Tuning an antibody Fv against a LysR family transcriptional regulator

The starting design was an antibody Fv modelled against a LysR family transcriptional regulator. All structures and binding changes here were computed, and none was confirmed by measurement.

Target: MPSLSLRIDLDPDGRVGPGKIALLEQIEAMGSISAAARAVGMSYKRAWDLVEESNRIFGKPLVSTQAGGRRGGGAELTPAGTAVVRRYRAIEEAAGKAAALHMEALQAEIDGA

Starting design: VH: QVQLQQSGPRLVRPSQTLSLTCAISGDSISSNFVKWSWIRQSPSRGLEWLGRTSVGVSGSNYYAVSVKSRITVNPDTSRNQFTLQLNSVTPEDTALYYCARMRYFDKSDSFEIYWGQGTLVTVSS VL: QSALTQPASVSGSPGQSITISCTGTSSDIGGFNFVSWYQQHPDKAPKVLLYDVSRRPSGVSSRFSGSKSGNTASLTISGLQAEDQADYHCSSQTSDLLWVFGGGTKLTVL

Predicted complex (target, then binder):
Amino acid sequence: MPSLSLRIDLDPDGRVGPGKIALLEQIEAMGSISAAARAVGMSYKRAWDLVEESNRIFGKPLVSTQAGGRRGGGAELTPAGTAVVRRYRAIEEAAGKAAALHMEALQAEIDGA
Amino acid sequence: QVQLQQSGPRLVRPSQTLSLTCAISGDSISSNFVKWSWIRQSPSRGLEWLGRTSVGVSGSNYYAVSVKSRITVNPDTSRNQFTLQLNSVTPEDTALYYCARMRYFDKSDSFEIYWGQGTLVTVSS
Amino acid sequence: QSALTQPASVSGSPGQSITISCTGTSSDIGGFNFVSWYQQHPDKAPKVLLYDVSRRPSGVSSRFSGSKSGNTASLTISGLQAEDQADYHCSSQTSDLLWVFGGGTKLTVL
């Protein structure tokens, strides 16, 4: 089955793709940047770098964190972070619907039909 | 000591709405980074996560595909509880229903889950 | 779909090691390091044994270990004891941020 992978270039200089969105989704689902990083198979430092880059692209925090005591704190998406994820997935869904017939045709070119 | 106390009916008629309540003591439903879930268990399907809610900077709800059209999970901050509403029930919704509190901690990389006591709900004429 | 497959039952003798499998897809177990295992004795709520594939909560015996390879996660119980007789459930998160369980495995200690 063919699949669509979207990368969106935003003005003035921002790129949003499946990797950043997946990380943000995992932070929301798990409440922890470190757990989210482990879930997607990246280092904690890399995950923080992606969060900071995402904040820069949109000019505001997408992730809210709180330092905790001995056990540590956690993380969750801000309203802006939630909105970014929702809009990306809506774009992905809309693009998938529009591309479905052409994607099937592309796959048929491989199969010889 | 975090404790989850469930309440609600044990018998519901087909086509009605199943409503369950999970009261929280020893913690606040508004605690940051906590996910509040409903999970059910039946002999035929085992454990089945139904949905979750969170209350914090940006609250969110997620629901299992199998029940998404019929389910609502609502926090009630004034009573420190959260509820499950499942509309249009059928006998297939007969199950032992659990509420749960889940949280990950960044520094210790630990995970906690606390379960309510369970409520057996029968859907029958 | 997204349901995880476990054997319905396994058995072993005291002192032996046994392994319970949990098979999913690239959209859950294969794609994420977010596998949990729960032990459930009769008439009790499940208790977490492992999370994030292989991590043990405080208080869980080192006799319980976990791993995954491809789309299959495994729970291994070494030095099997009578009190290990219980139901065992695996779970994972999916790419849609949902949480799914396996069908459960009844472990009998002979």

Numbering runs sequentially along each chain, without an antibody scheme. Binder residues are marked VH or VL, and unmarked residues belong to the target.

CDR-H3 lay between the target's S32 to R38 stretch and its R71 to G73 loop. VH D106 hydrogen bonded to S32, S34 and the nearby backbone, while VH D109 and VH E112 formed salt bridges with R38 and R71, respectively. VH F33 rested on the strands around Q66 and E76, and CDR-H2 reached E28 and P79. VL covered the helical surface around Q26, M30 and R38.

1. Variant VH R103K + VL R55K gave a large predicted loss of affinity. VH R103 had only grazed G72 to G74, and VL R55 had leaned against R38 despite their shared charge. Both substitutions preserved charge, yet the variant could not be placed reliably on the target. The old contacts did not explain so large a drop, and neither substitution could be blamed alone. The starting design remained the current lead.

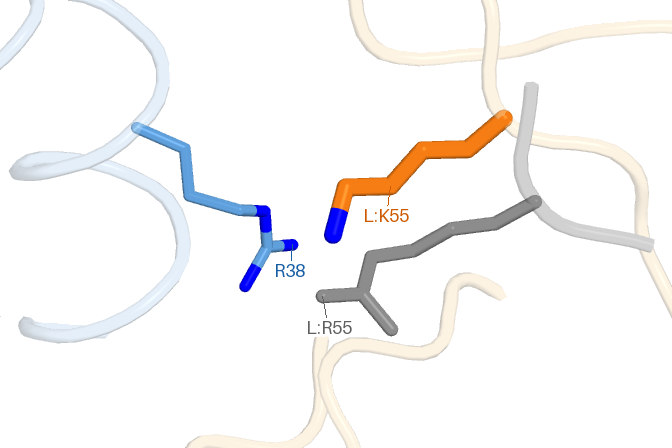
VL R55K beside target R38, with the old side chain gray, the new one orange and the target residue blue. Here and below, any dashes link polar atoms that lie close in one sampled model; the description keeps to bonds found in a majority of the models.

2. VH N32R, applied to the starting design, yielded a binder predicted to be tighter. This CDR-H1 asparagine had hydrogen bonded to Q66. Arginine kept that bond, added one to S64 and formed a salt bridge with E76. Its reach and charge probably suited these polar strands well enough to outweigh losses elsewhere, including the bond from VH S110 to R71. This became the current lead.

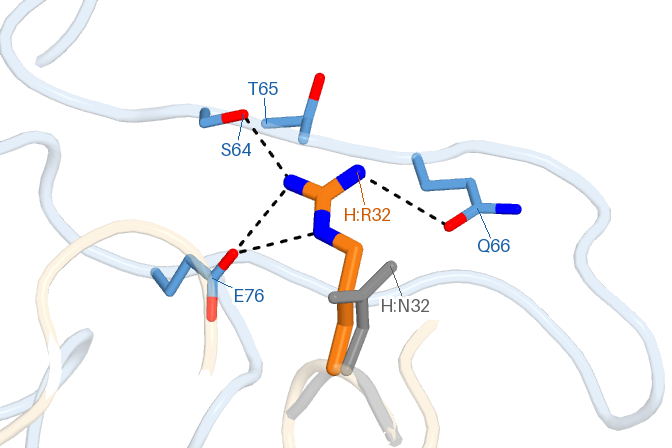
VH N32R with target S64, T65, Q66 and E76.

3. Versus the current lead, VH S60R was predicted to bind about equally well. The CDR-H2 serine had hydrogen bonded to E28, whereas arginine lost that bond and sat near the positive R86. Framework residue VH Y62 picked up a bond to E28, possibly offsetting the cost. The substitution was not kept.

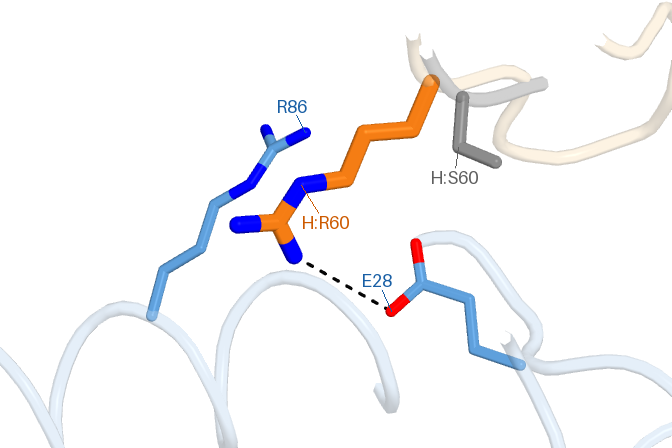
VH S60R with target E28 and R86.

4. Variant VH S60T came out near parity in predicted affinity. Threonine retained a hydroxyl but only brushed E28, and VH S58 lost its hydrogen bond to T82. Together with the previous round, this suggested that the bond from VH S60 to E28 contributed little. Serine stayed.

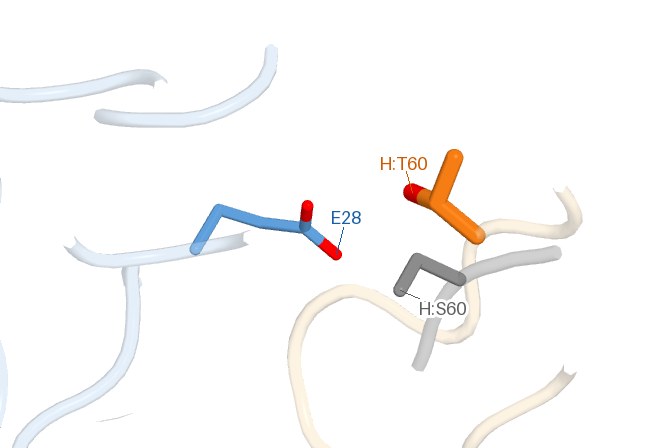
VH S60T beside target E28.

5. VH K35E yielded a far looser predicted binder. In the current lead, this CDR-H1 lysine bonded to the backbone of E28 and formed a salt bridge with its side chain. With glutamate, no dependable binding arrangement emerged. The likely reason was that it removed a hydrogen bond donor and set one acid against another. Lysine was retained.

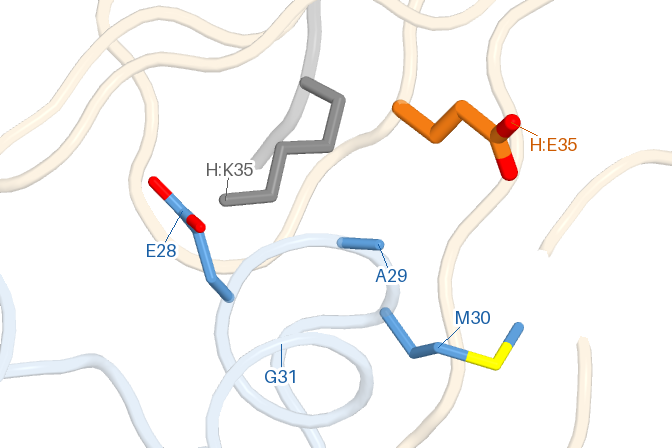
VH K35E with target E28, A29, M30 and G31.

6. Against the current lead, VH R32E + VH Y104L was predicted to bind far worse. VH R32 had paired with E76, and VH Y104 in CDR-H3 had covered M30 and A35. The variant's complex was too uncertain to show new contacts. Repulsion from E76 and loss of aromatic packing were both plausible causes, but this round could not separate them. Both substitutions were dropped.

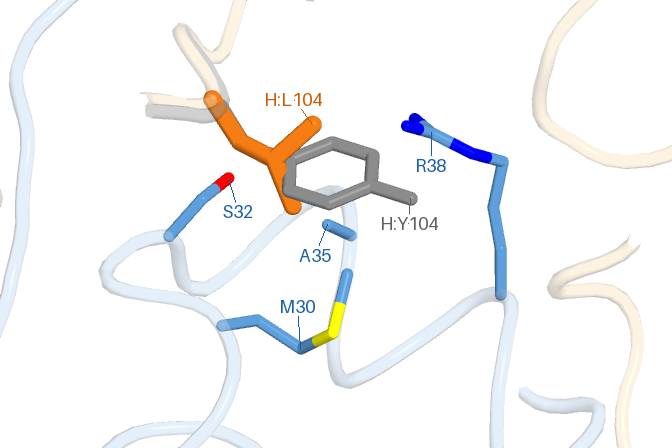
VH Y104L with target M30, S32, A35 and R38.

7. Variant VH Y114N left predicted affinity about level. Neither side chain made a lasting target contact from this position at the end of CDR-H3, which probably explained why a large ring could give way to a small amide. The current lead was unchanged.

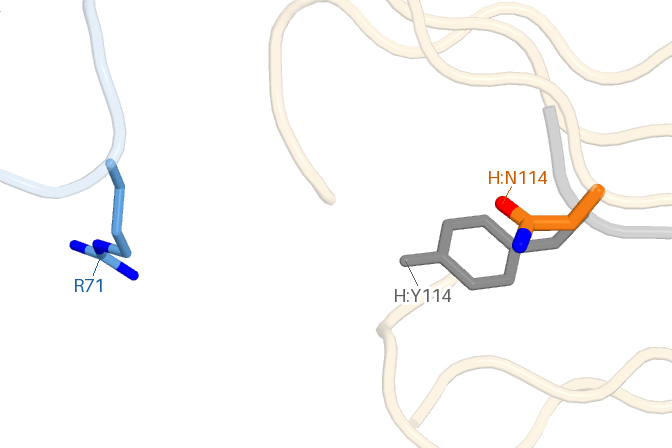
VH Y114N with target R71.

8. VL D52T produced a tighter binder in the prediction. The CDR-L2 aspartate had formed a salt bridge with R38, while threonine hydrogen bonded to that arginine and nestled against it. A neutral side chain costs less to strip of water than a carboxylate, and that saving, along with the packing, may have outweighed the lost ion pair. It joined VH N32R in the current lead.

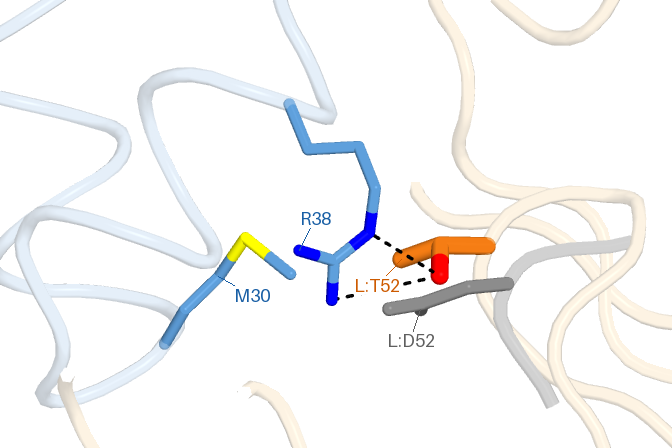
VL D52T with target M30 and R38.

9. Compared with that lead, VH R32Y was expected to bind worse. Tyrosine lay against Q66 but gave up the hydrogen bond to S64 and the salt bridge with E76. VH K35 also lost its salt bridge with E28. Ring packing seemed a poor exchange for arginine's polar contacts, so arginine stayed.

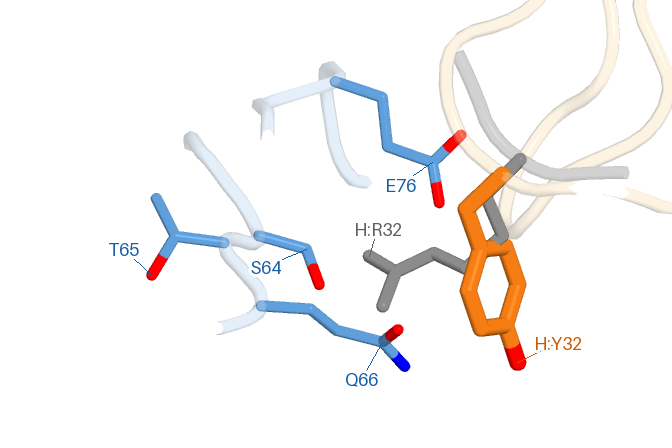
VH R32Y with target S64, T65, Q66 and E76.

10. Variant VL R55T showed a predicted loss of affinity. It removed a positive charge from beside R38, but the short threonine scarcely reached the residue that arginine had rested against. Arginines can stack despite their charges, and here the packing was apparently worth more than relief from repulsion. VL R55 was retained.

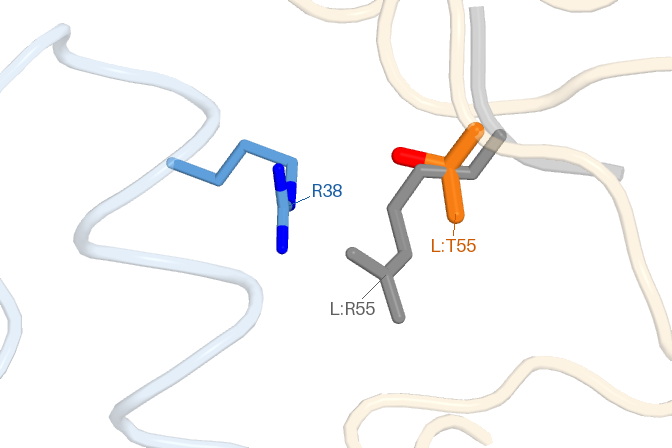
VL R55T beside target R38.

11. VH S58Q + VH I113M, applied to the current lead, yielded a binder computed to be tighter. In CDR-H2, the serine's hydrogen bonds to T82 and the L77 backbone gave way to glutamine lying against P79. VH position 113 had no persistent target contact before or after. Elsewhere, VH Y62 gained a bond to E28 and VH F33 regained contact with G73, while VH V57 lost P79 and VH K107 lost Y44. The interface may have settled into a better fit, though neither substitution could be credited alone. Both were carried forward.

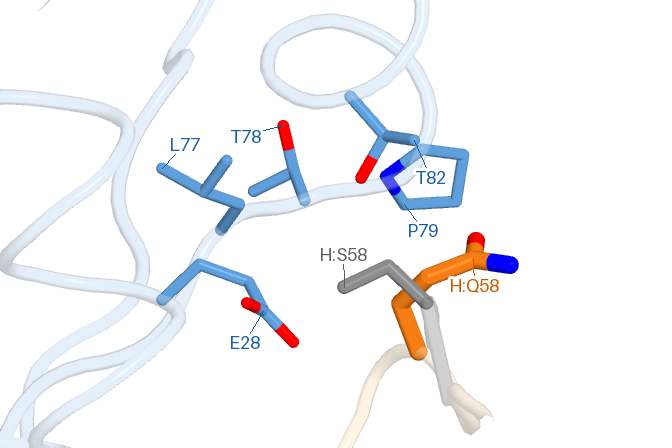
VH S58Q with target E28, L77, T78, P79 and T82.

12. Versus the new lead, VH R103K + VH D109N bound worse in the prediction. Asparagine hydrogen bonded to S34 and R38 but could not keep the aspartate's salt bridge with R38. Lysine lost the faint contact that VH R103 had made with G73 and G74. The missing ion pair was a plausible cause, but VH R103K had now appeared in two weakened variants and could have contributed, perhaps through loop shape. Neither was kept.

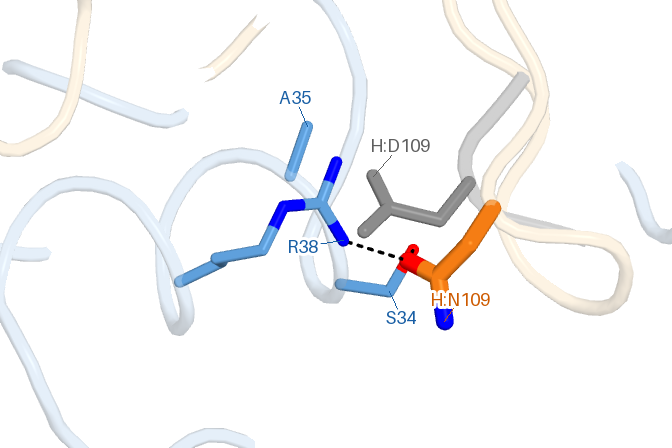
VH D109N with target S34, A35 and R38.

13. Variant VL Q93E brought a loss in predicted affinity. Both side chains hydrogen bonded to Q26 from CDR-L3, so that contact did not explain it. The new charge may have been unwelcome beside a helix carrying E25 and E28, and VH F33 also slipped off G73. Glutamine stayed.

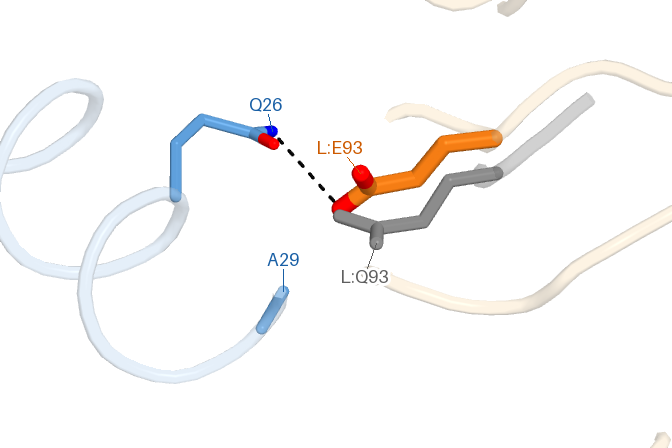
VL Q93E with target Q26 and A29.

14. VH D106H + VL F34L yielded a binder predicted to be far looser. Histidine kept some bonding to I33 and S34 but lost much of the aspartate's network, including bonds to S32 and G73. In CDR-L1, leucine still touched M30 and A39 but no longer reached Q26. VH V57 also let go of E76. A compact carboxylate suits the exposed backbone amides at the start of a helix, making its removal a likely contributor, although the two effects were not separated. Both substitutions were discarded.

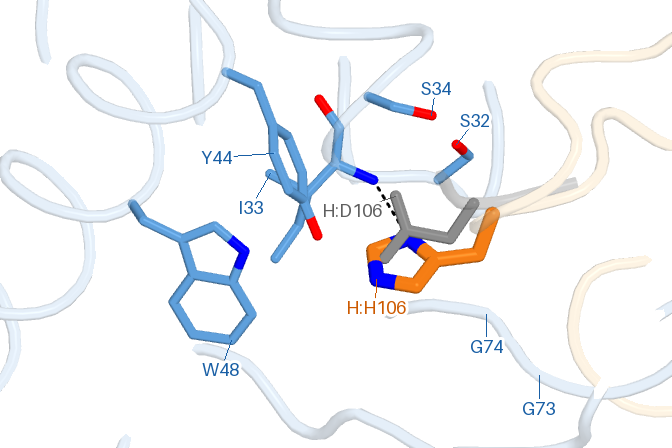
VH D106H with target S32, I33, S34, Y44, W48, G73 and G74.

15. Relative to the current lead, VL Q93L was modelled to bind about as well. Leucine only skimmed Q26 and A29, so glutamine's hydrogen bond appeared dispensable. That pointed to the added charge as the likelier problem in round 13. The current lead stood.

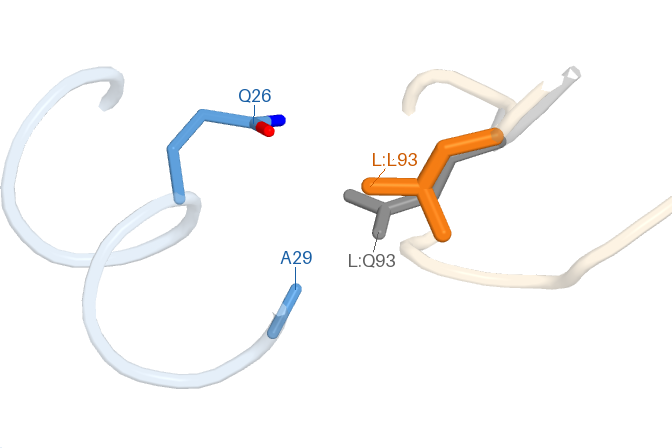
VL Q93L with target Q26 and A29.

The best design overall was the lead from round 11, carrying VH N32R + VH S58Q + VH I113M + VL D52T. It was predicted to bind far better than the starting design, and its interface was modelled with confidence.

Final design: VH: QVQLQQSGPRLVRPSQTLSLTCAISGDSISSRFVKWSWIRQSPSRGLEWLGRTSVGVQGSNYYAVSVKSRITVNPDTSRNQFTLQLNSVTPEDTALYYCARMRYFDKSDSFEMYWGQGTLVTVSS VL: QSALTQPASVSGSPGQSITISCTGTSSDIGGFNFVSWYQQHPDKAPKVLLYTVSRRPSGVSSRFSGSKSGNTASLTISGLQAEDQADYHCSSQTSDLLWVFGGGTKLTVL

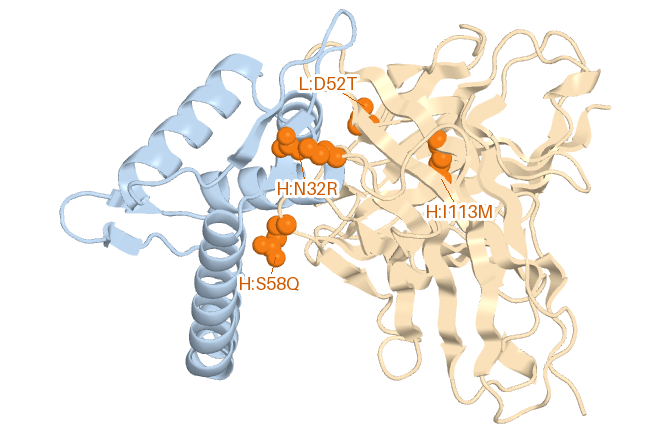
The final complex, with the target pale blue, the binder pale orange and side chains that differ from the start as orange spheres.

For this target, the predictions favored positive side chains facing the acids: arginine at VH 32 for E76 and its polar neighbours, and lysine at VH 35 near E28. Around R38, they favored close packing over simple charge matching in VL, with threonine at VL 52 and arginine at VL 55.

The favored design also kept aspartates at VH 106 and VH 109, arginine at VH 103, and aromatic rings at VH 104 and VL 34 over M30, though the evidence for these came only from paired substitutions. The same caveat applied to VH Q58 and VH M113. VH F33 lay broadly across the strands but was never varied.

VH 60 and VH 114 tolerated the replacements tried, and VL 93 accepted either neutral side chain. The predictions disfavored acids at VH 35 and VL 93, tyrosine at VH 32 and a short side chain at VL 55, and they suggested caution about disturbing the hydrogen bonds around VH D106.